Mutating a Minibinder Against a DUF4864 Domain

The surface covered by the binder lies on a DUF4864 domain-containing protein from Hyphomicrobiales. It is formed mainly by short helices and their adjoining loops, with a small contribution from nearby strands.

Target sequence: MWEVNMDNAASRRMFLMAAACLLATPLSAQETPDMTGAQSAIKGQLEAFLADDAKGAYAYAAPNIKRLFPTVERFMSMVEQGYQPVRRPSSYSFGQSIPMAGDTVLQEVLLVDGDGKGWKAIYRMQRQPDGTWKIAGVSLKAADLPTA

Starting minibinder, 93 residues: MSKYEKFMEKGVELMNELLEKLKEESDDEELSDLKAGKKNGELYITYTYNGEEYTEDLEFFDPIVNWPKLDEGLLEEFREFIEEYEEFMRERQ

Folding the sequences together gives this model.
Amino acid sequence: MWEVNMDNAASRRMFLMAAACLLATPLSAQETPDMTGAQSAIKGQLEAFLADDAKGAYAYAAPNIKRLFPTVERFMSMVEQGYQPVRRPSSYSFGQSIPMAGDTVLQEVLLVDGDGKGWKAIYRMQRQPDGTWKIAGVSLKAADLPTA
Amino acid sequence: MSKYEKFMEKGVELMNELLEKLKEESDDEELSDLKAGKKNGELYITYTYNGEEYTEDLEFFDPIVNWPKLDEGLLEEFREFIEEYEEFMRERQ
Repeated sequence: MWEVNMDNAASRRMFLMAAACLLATPLSAQETPDMTGAQSAIKGQLEAFLADDAKGAYAYAAPNIKRLFPTVERFMSMVEQGYQPVRRPSSYSFGQSIPMAGDTVLQEVLLVDGDGKGWKAIYRMQRQPDGTWKIAGVSLKAADLPTA
Repeated sequence: MSKYEKFMEKGVELMNELLEKLKEESDDEELSDLKAGKKNGELYITYTYNGEEYTEDLEFFDPIVNWPKLDEGLLEEFREFIEEYEEFMRERQ
């Protein structure tokens, strides 16, 4: 196994630590709606989950996810068993957005599940050749979010 | 074998066992050579899909470890490894 991951994997992890500084520029006319597109895709999938639209939710999965979970049934089984805060959030809000190389955005989403517990999700969003955004991964961790 | 080498070897072993279970459940003909490895002090996954090679980082396992068809004992062992791996990698930074 050769150097396929050397610069990419290490750079992505180190880049995440440094990328917060890239948000210092103002949101002027130069900024495209690329991050808005990624957030809209996340919103769309969460709404599909809440509407019990399994095919609709699966449509937001990026190709790498579909390669590992090649049917709607397998995808939904994974989500229902391990991703309940995403499957049925009681509320959510967008946090930091960190643009990355390779048409990738890391989007923080703050979630509250049906039991009132807080979660911090990091969505790895990938822009597709047709300009749409798909979800390439989600990392979840329990978090101390303000409770109402 | 050093403590570091034993630790990383265990990680690769656990990842490969999870990937074997995933492959048994998937039976996807387009997916081949799914395996874990170690390179330059980091764990990663490689596979071939429709003749193209792909590499995924450790976050690739997040949806896998929450898939209930996999061996629960193996998943628990892997989750414990991941906690140690994260601490280990943080301390080496």

All structures and outcomes here were computed, with each mutation judged by how its predicted complex scored, and nothing was measured. The model could not place the starting design on the target with confidence. Each round mutated the incumbent, meaning the best binder up to that point, and was compared with it.

1. Lys39 to Met, in the binder's first strand, and Trp67 to Asn, in its second helix, gave a variant that was inferior by the score. One removed a charge and the other a large aromatic ring, but neither design docked reliably, so contacts could not explain the result. The starting design remained the incumbent.

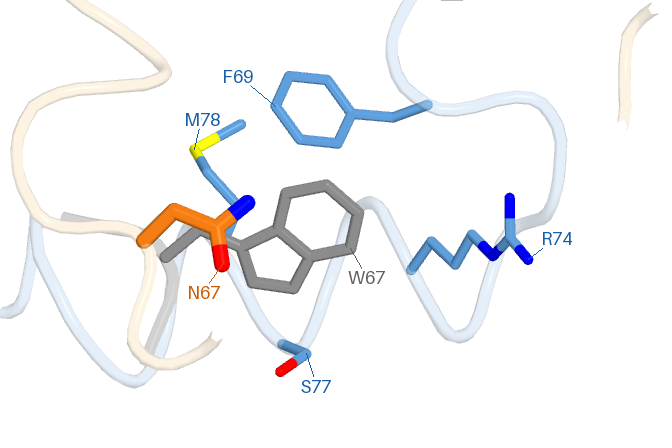
Trp67 to Asn near target Phe69, Arg74, Ser77 and Met78, with the old side chain gray, the new one orange and target residues blue. Here and below, any dashes link polar atoms that lie close in one sampled model; the discussion ignores those that don't recur across predictions.

2. Leu22 to Tyr, in the first helix, together with Tyr44 to Phe and Tyr47 to Arg, in the second strand, made binding less likely by the model. The placement was still uncertain, leaving no basis for blaming any one mutation. All three were dropped.

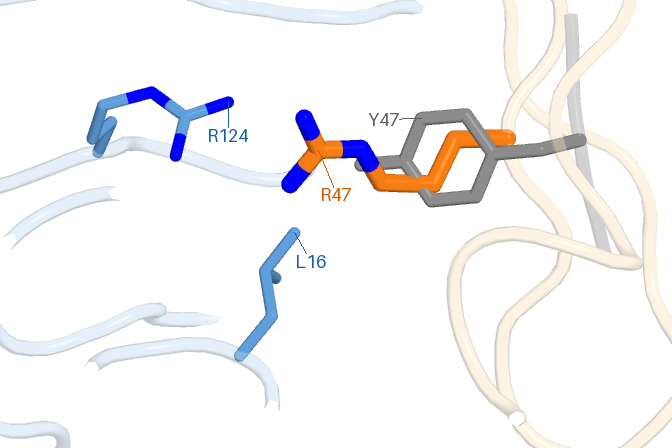
Tyr47 to Arg near target Leu16 and Arg124, with the old binder laid onto the new pose.

3. Phe60 to Leu and Pro63 to Ile, both in the second helix, left the score about level. These exchanges among nonpolar side chains produced no dependable binding arrangement, and the incumbent stayed.

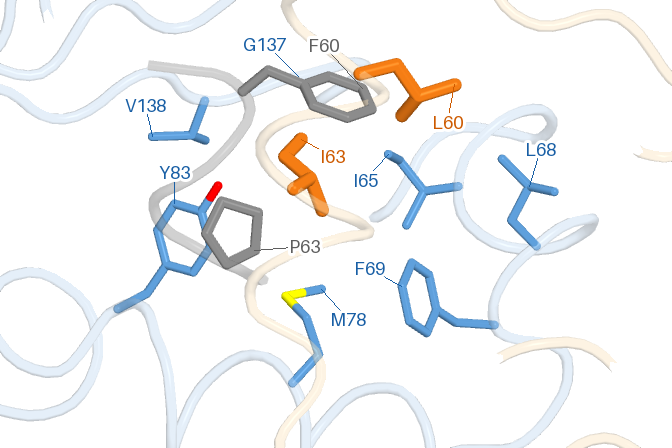
Pro63 to Ile and Phe60 to Leu near target Ile65, Leu68, Phe69 and Met78.

4. Asn40 to Leu, in a loop, and Thr55 to Ile, in the third strand, were predicted to destabilize the complex. Both replaced polar groups with hydrocarbon, but there was again no trustworthy interface to interpret. The pair was discarded.

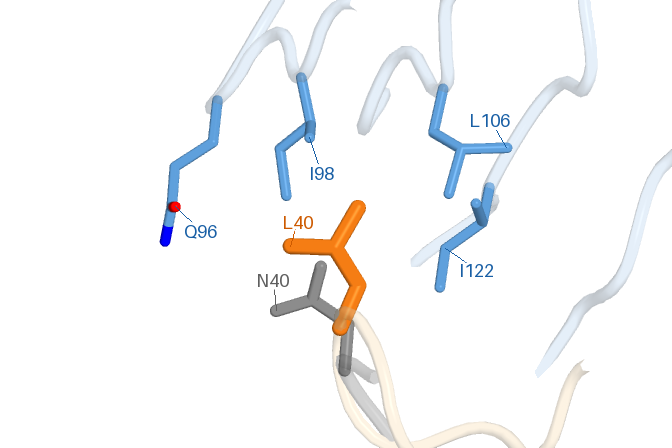
Asn40 to Leu near target Gln96, Ile98, Leu106 and Ile122, with the old binder laid onto the new pose.

5. Asp27 to Phe, in the loop after the first helix, was superior by the score. The model now settled on a pose, in which the new ring only grazed target Arg74. So light a contact hardly explained the gain; removing the charge or altering the loop's preferred shape may have mattered more. This variant became the incumbent.

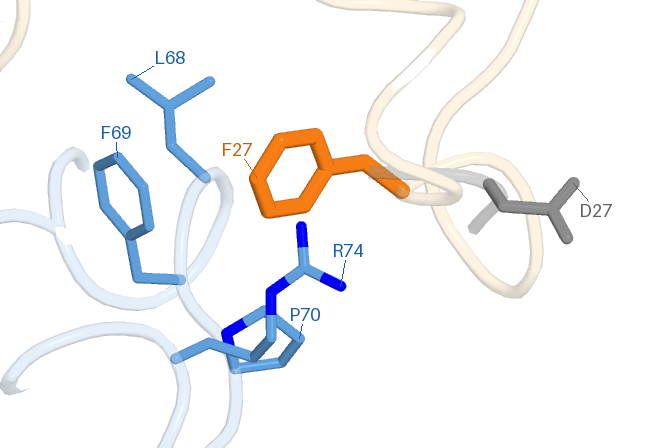
Asp27 to Phe near target Leu68, Phe69, Pro70 and Arg74, with the old binder laid onto the new pose.

6. Leu22 to Phe was predicted to stabilize the complex. The leucine had just brushed target Leu68, whereas the larger ring lay against both Leu68 and Phe69, probably covering this hydrophobic patch more fully. The binder also moved, bringing its Tyr47 against target Arg67 and its Glu56 against target Asn64. Binder Pro63 exchanged target Ile65 for Phe69, while binder Glu59 and Asp62 lost their contacts with target Arg124. Phe22 was carried forward.

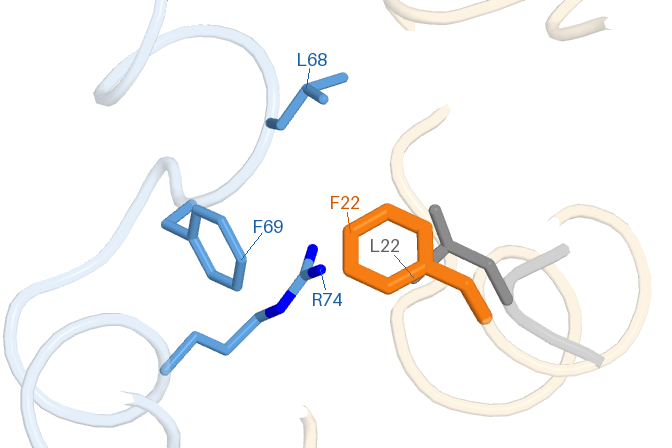
Leu22 to Phe near target Leu68, Phe69 and Arg74, with the old binder laid onto the new pose.

7. With the loop mutations Ser26 to Ala and Asp57 to Leu, the binder was far less likely to bind, by the model, and no reliable pose remained. Ser26 had shared a backbone hydrogen bond with target Arg74, and Asp57 a salt bridge with target Arg124. Alanine can still bond through its backbone, but leucine cannot pair with a charge, so suspicion fell on position 57. Neither mutation was kept.

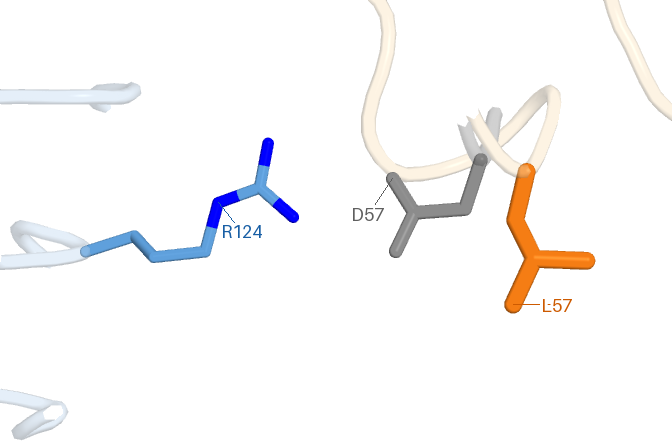
Asp57 to Leu near target Arg124, with the variant laid onto the earlier design's pose.

8. Asp57 to Ala alone was far inferior by the score and was rejected. The binder again lacked a settled position. Since a small nonpolar replacement fared as badly as the pair containing a large one, the likely cause was loss of the carboxylate that paired with target Arg124.

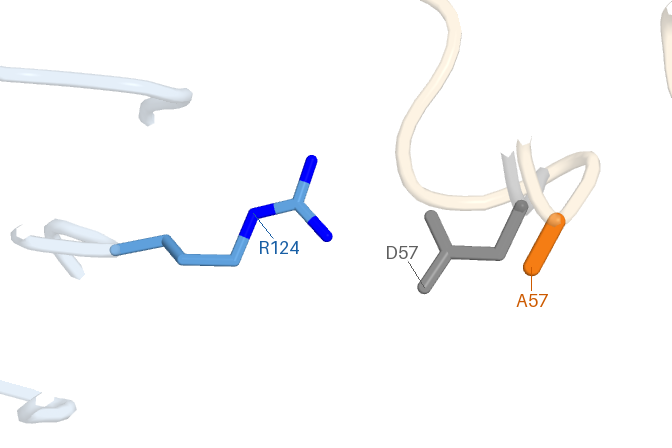
Asp57 to Ala near target Arg124, with the variant laid onto the earlier design's pose.

9. Tyr47 to Glu with Phe60 to Leu was predicted to destabilize the complex greatly. Tyr47 had both rested against and hydrogen-bonded to target Arg67, while Phe60 had covered target Asn64, Ile65 and Leu68. With both rings gone, the docking became uncertain, even though glutamate could in principle pair with arginine. The two effects could not be separated, and the incumbent stood.

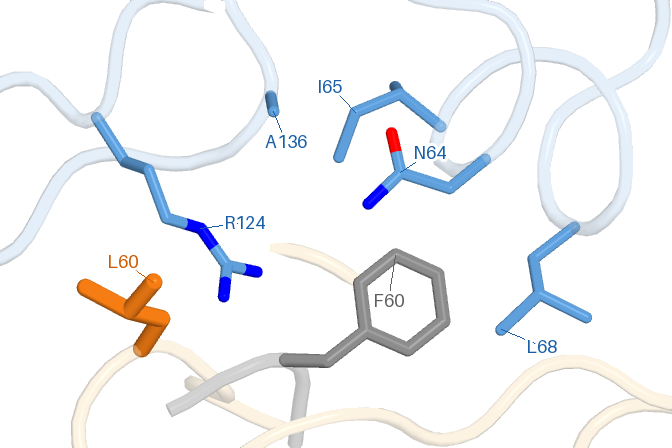
Phe60 to Leu near target Asn64, Ile65 and Leu68, with the variant laid onto the earlier design's pose.

10. Tyr47 to Phe made binding much less likely by the model. This mutation preserved the ring and removed only the hydroxyl, yet the model could no longer dock the binder reliably. The hydrogen bond to target Arg67 therefore seemed important, although the glutamate variant suggested that an acceptor without the ring might not suffice either. Tyr47 was retained.

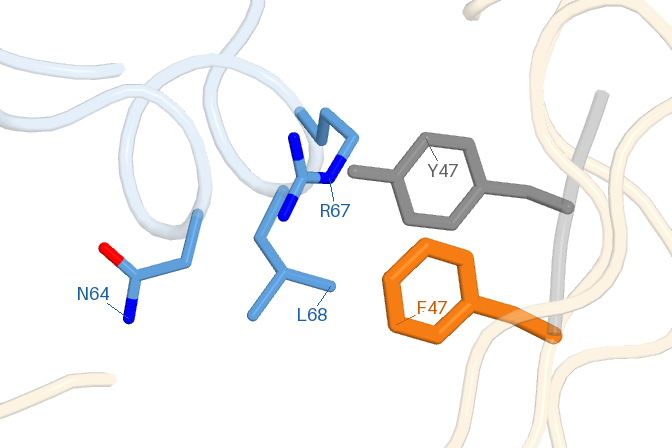
Tyr47 to Phe near target Asn64, Arg67 and Leu68.

11. The combination of Phe60 to Ile and Trp67 to Tyr was superior by the score. Of the three target residues that Phe60 had covered, isoleucine kept only Leu68, and binder Ile64 lost its own contact with that leucine as the pose changed. Tyr67, however, kept the tryptophan's contacts with target Phe69 and Arg74 and added Ser77 and Met78. Its narrower ring may have fitted this site better, but it was not tested alone. Both mutations entered the incumbent.

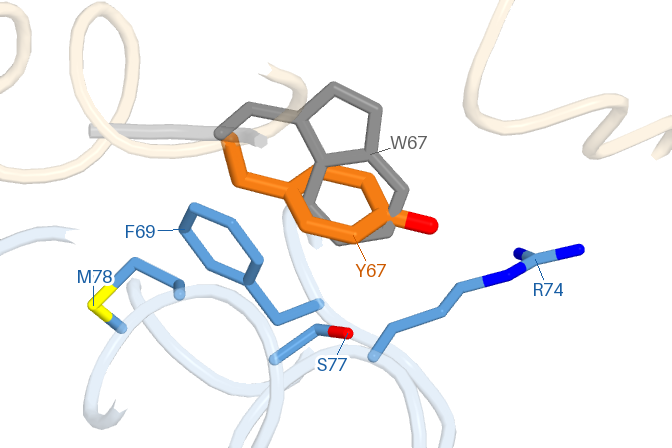
Trp67 to Tyr near target Phe69, Arg74, Ser77 and Met78.

12. Tyr49 to Asp, in the second strand, proved far inferior by the score. Like the tyrosine, the aspartate touched target Arg67, but it formed no salt bridge. The binder shifted, and its Leu31 came away from target Leu68. A broad ring apparently supported the arginine and the surrounding fit better than a short acid did, and Tyr49 stayed.

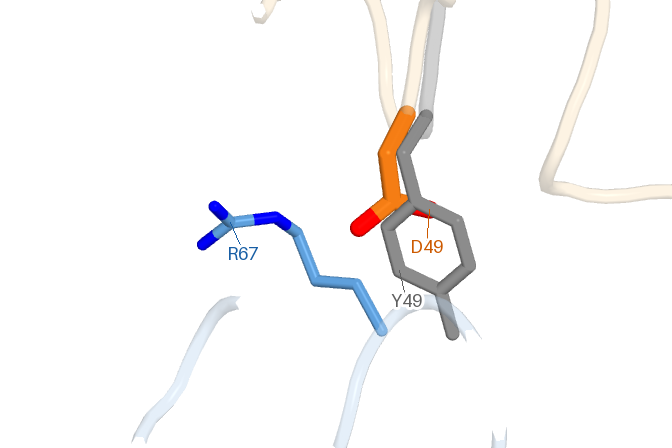
Tyr49 to Asp near target Arg67, with the old binder laid onto the new pose.

13. For Glu56 to Pro, in the third strand, the model predicted a severely destabilized complex. The glutamate had lain against target Asn64, hydrogen-bonded to it and formed a salt bridge with target Arg67. The variant had no credible pose. Proline lacks the carboxylate and can also disrupt a strand, so either effect may have been responsible. It was set aside.

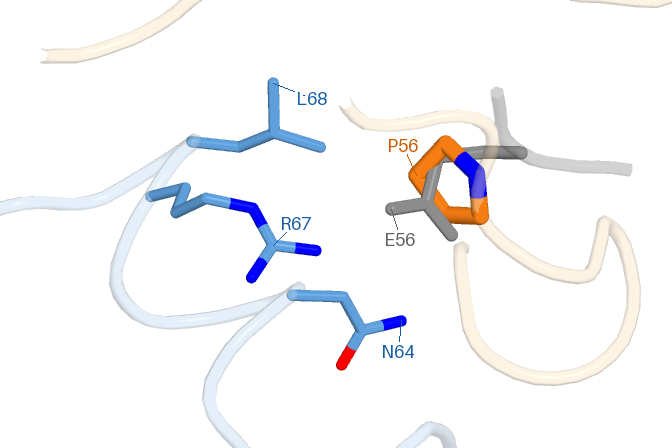
Glu56 to Pro near target Asn64, Arg67 and Leu68, with the variant laid onto the earlier design's pose.

14. Phe22 to Tyr, Tyr49 to Gln and Glu59 to Asp together left the binder less likely to bind, by the model. Tyr22 traded packing against target Leu68 and Phe69 for a hydrogen bond to the Leu68 backbone. Gln49 still touched target Arg67, and Asp59, in the second helix, preserved a salt bridge that Glu59 by then made with target Arg124. In the altered pose, binder Leu31 lost target Leu68 and binder Asp57 lost its salt bridge. Reduced hydrophobic coverage was a plausible cause, though no single mutation could be blamed. The incumbent was unchanged.

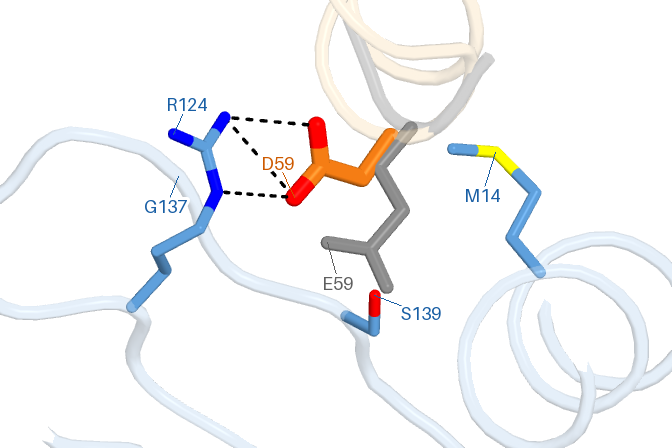
Glu59 to Asp near target Arg124, Gly137 and Ser139, with the old binder laid onto the new pose.

15. Phe27 to Leu and, in the second helix, Asn66 to Ser were predicted to stabilize the complex. Phe27 had shared a backbone hydrogen bond with target Arg74, whereas leucine made only glancing contact with target Leu68, Pro70 and Arg74. Ser66 kept target Tyr83 but lost Gly82, and binder Tyr67 slipped off target Met78 as the binder moved. These mostly weaker contacts did not account for the gain. Both mutations were adopted.

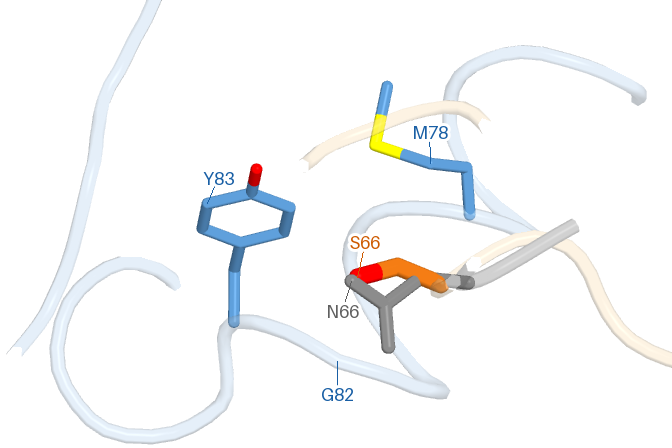
Asn66 to Ser near target Met78, Gly82 and Tyr83.

16. Thr46 to Ile, Ile60 to Phe and Pro68 to Leu yielded a design that was more likely to bind, by the model. Position 46, in the second strand, had no consistent target contact in either form. The restored Phe60 again spanned target Asn64, Ile65 and Leu68, while the new leucine in the second helix gave up the proline's contacts with target Ser77 and Gln81. After a shift in pose, binder Tyr67 lay against target Ser77 and Met78, binder Lys69 reached target Gln81, and binder Ser66 left target Tyr83. Fuller aromatic packing may have helped, but the credit could not be divided. The triple mutant became the incumbent.

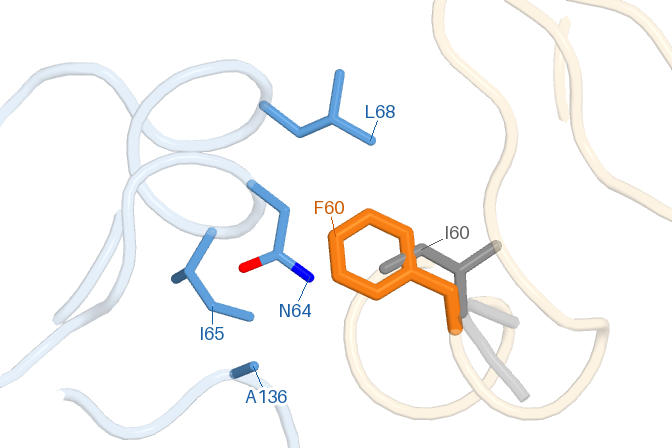
Ile60 to Phe near target Asn64, Ile65, Leu68 and Ala136, with the old binder laid onto the new pose.

17. Ile45 to Leu, in the second strand, was superior by the score and was kept. Isoleucine had made no lasting target contact, and leucine only just reached target Leu68. Because the pose moved too, the differently branched side chain may have acted mainly by adjusting the binder's internal packing.

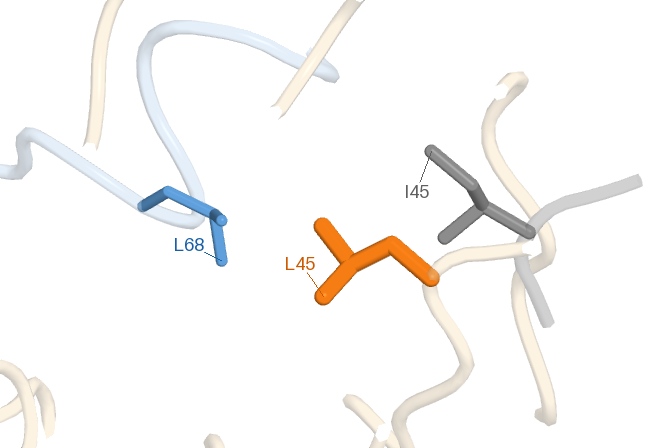
Ile45 to Leu near target Leu68.

The design from round 17 was the best overall, far superior to the start by the score and with a confidently predicted interface. It differed from the start at Phe22, Leu27, Leu45, Ile46, Ser66, Tyr67 and Leu68.

Final sequence: MSKYEKFMEKGVELMNELLEKFKEESLDEELSDLKAGKKNGELYLIYTYNGEEYTEDLEFFDPIVSYLKLDEGLLEEFREFIEEYEEFMRERQ

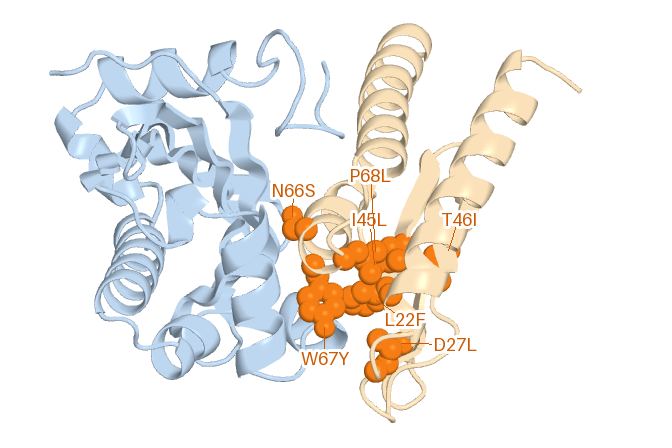
The whole final complex, with the target pale blue, the binder pale orange and the side chains that differ from the start as orange spheres.

The predictions favored, first, hydrophobic coverage of target Ile65, Leu68, Phe69 and Met78. Binder Phe22 covered Leu68 and Phe69, aided by Leu31 and Phe60 on the leucine and Pro63 on the phenylalanine. Binder Tyr67 extended this cover across target Phe69, Arg74, Ser77 and Met78. Position 60 showed some latitude, since isoleucine also appeared in an improved design.

Around that center, the model favored well-placed polar partners. Target Arg67 was flanked by binder Tyr47, Tyr49 and Tyr54, with Tyr47 supplying a hydrogen bond, while binder positions 25 and 26 shared backbone hydrogen bonds with target Arg74. Binder Glu56 bonded to target Asn64 and provided the final salt bridge to target Arg124. Asp57 had been a sensitive partner of that arginine earlier, so the lasting preference appeared to be for an acid within its reach.

The changes to avoid, by these predictions, were removing the hydroxyl of binder Tyr47, exchanging the ring at 49 for a short acid, placing proline at 56 and making 57 nonpolar while it paired with the arginine. With less certainty, the predictions also favored leucine or phenylalanine over aspartate at binder position 27, and phenylalanine over tyrosine at 22.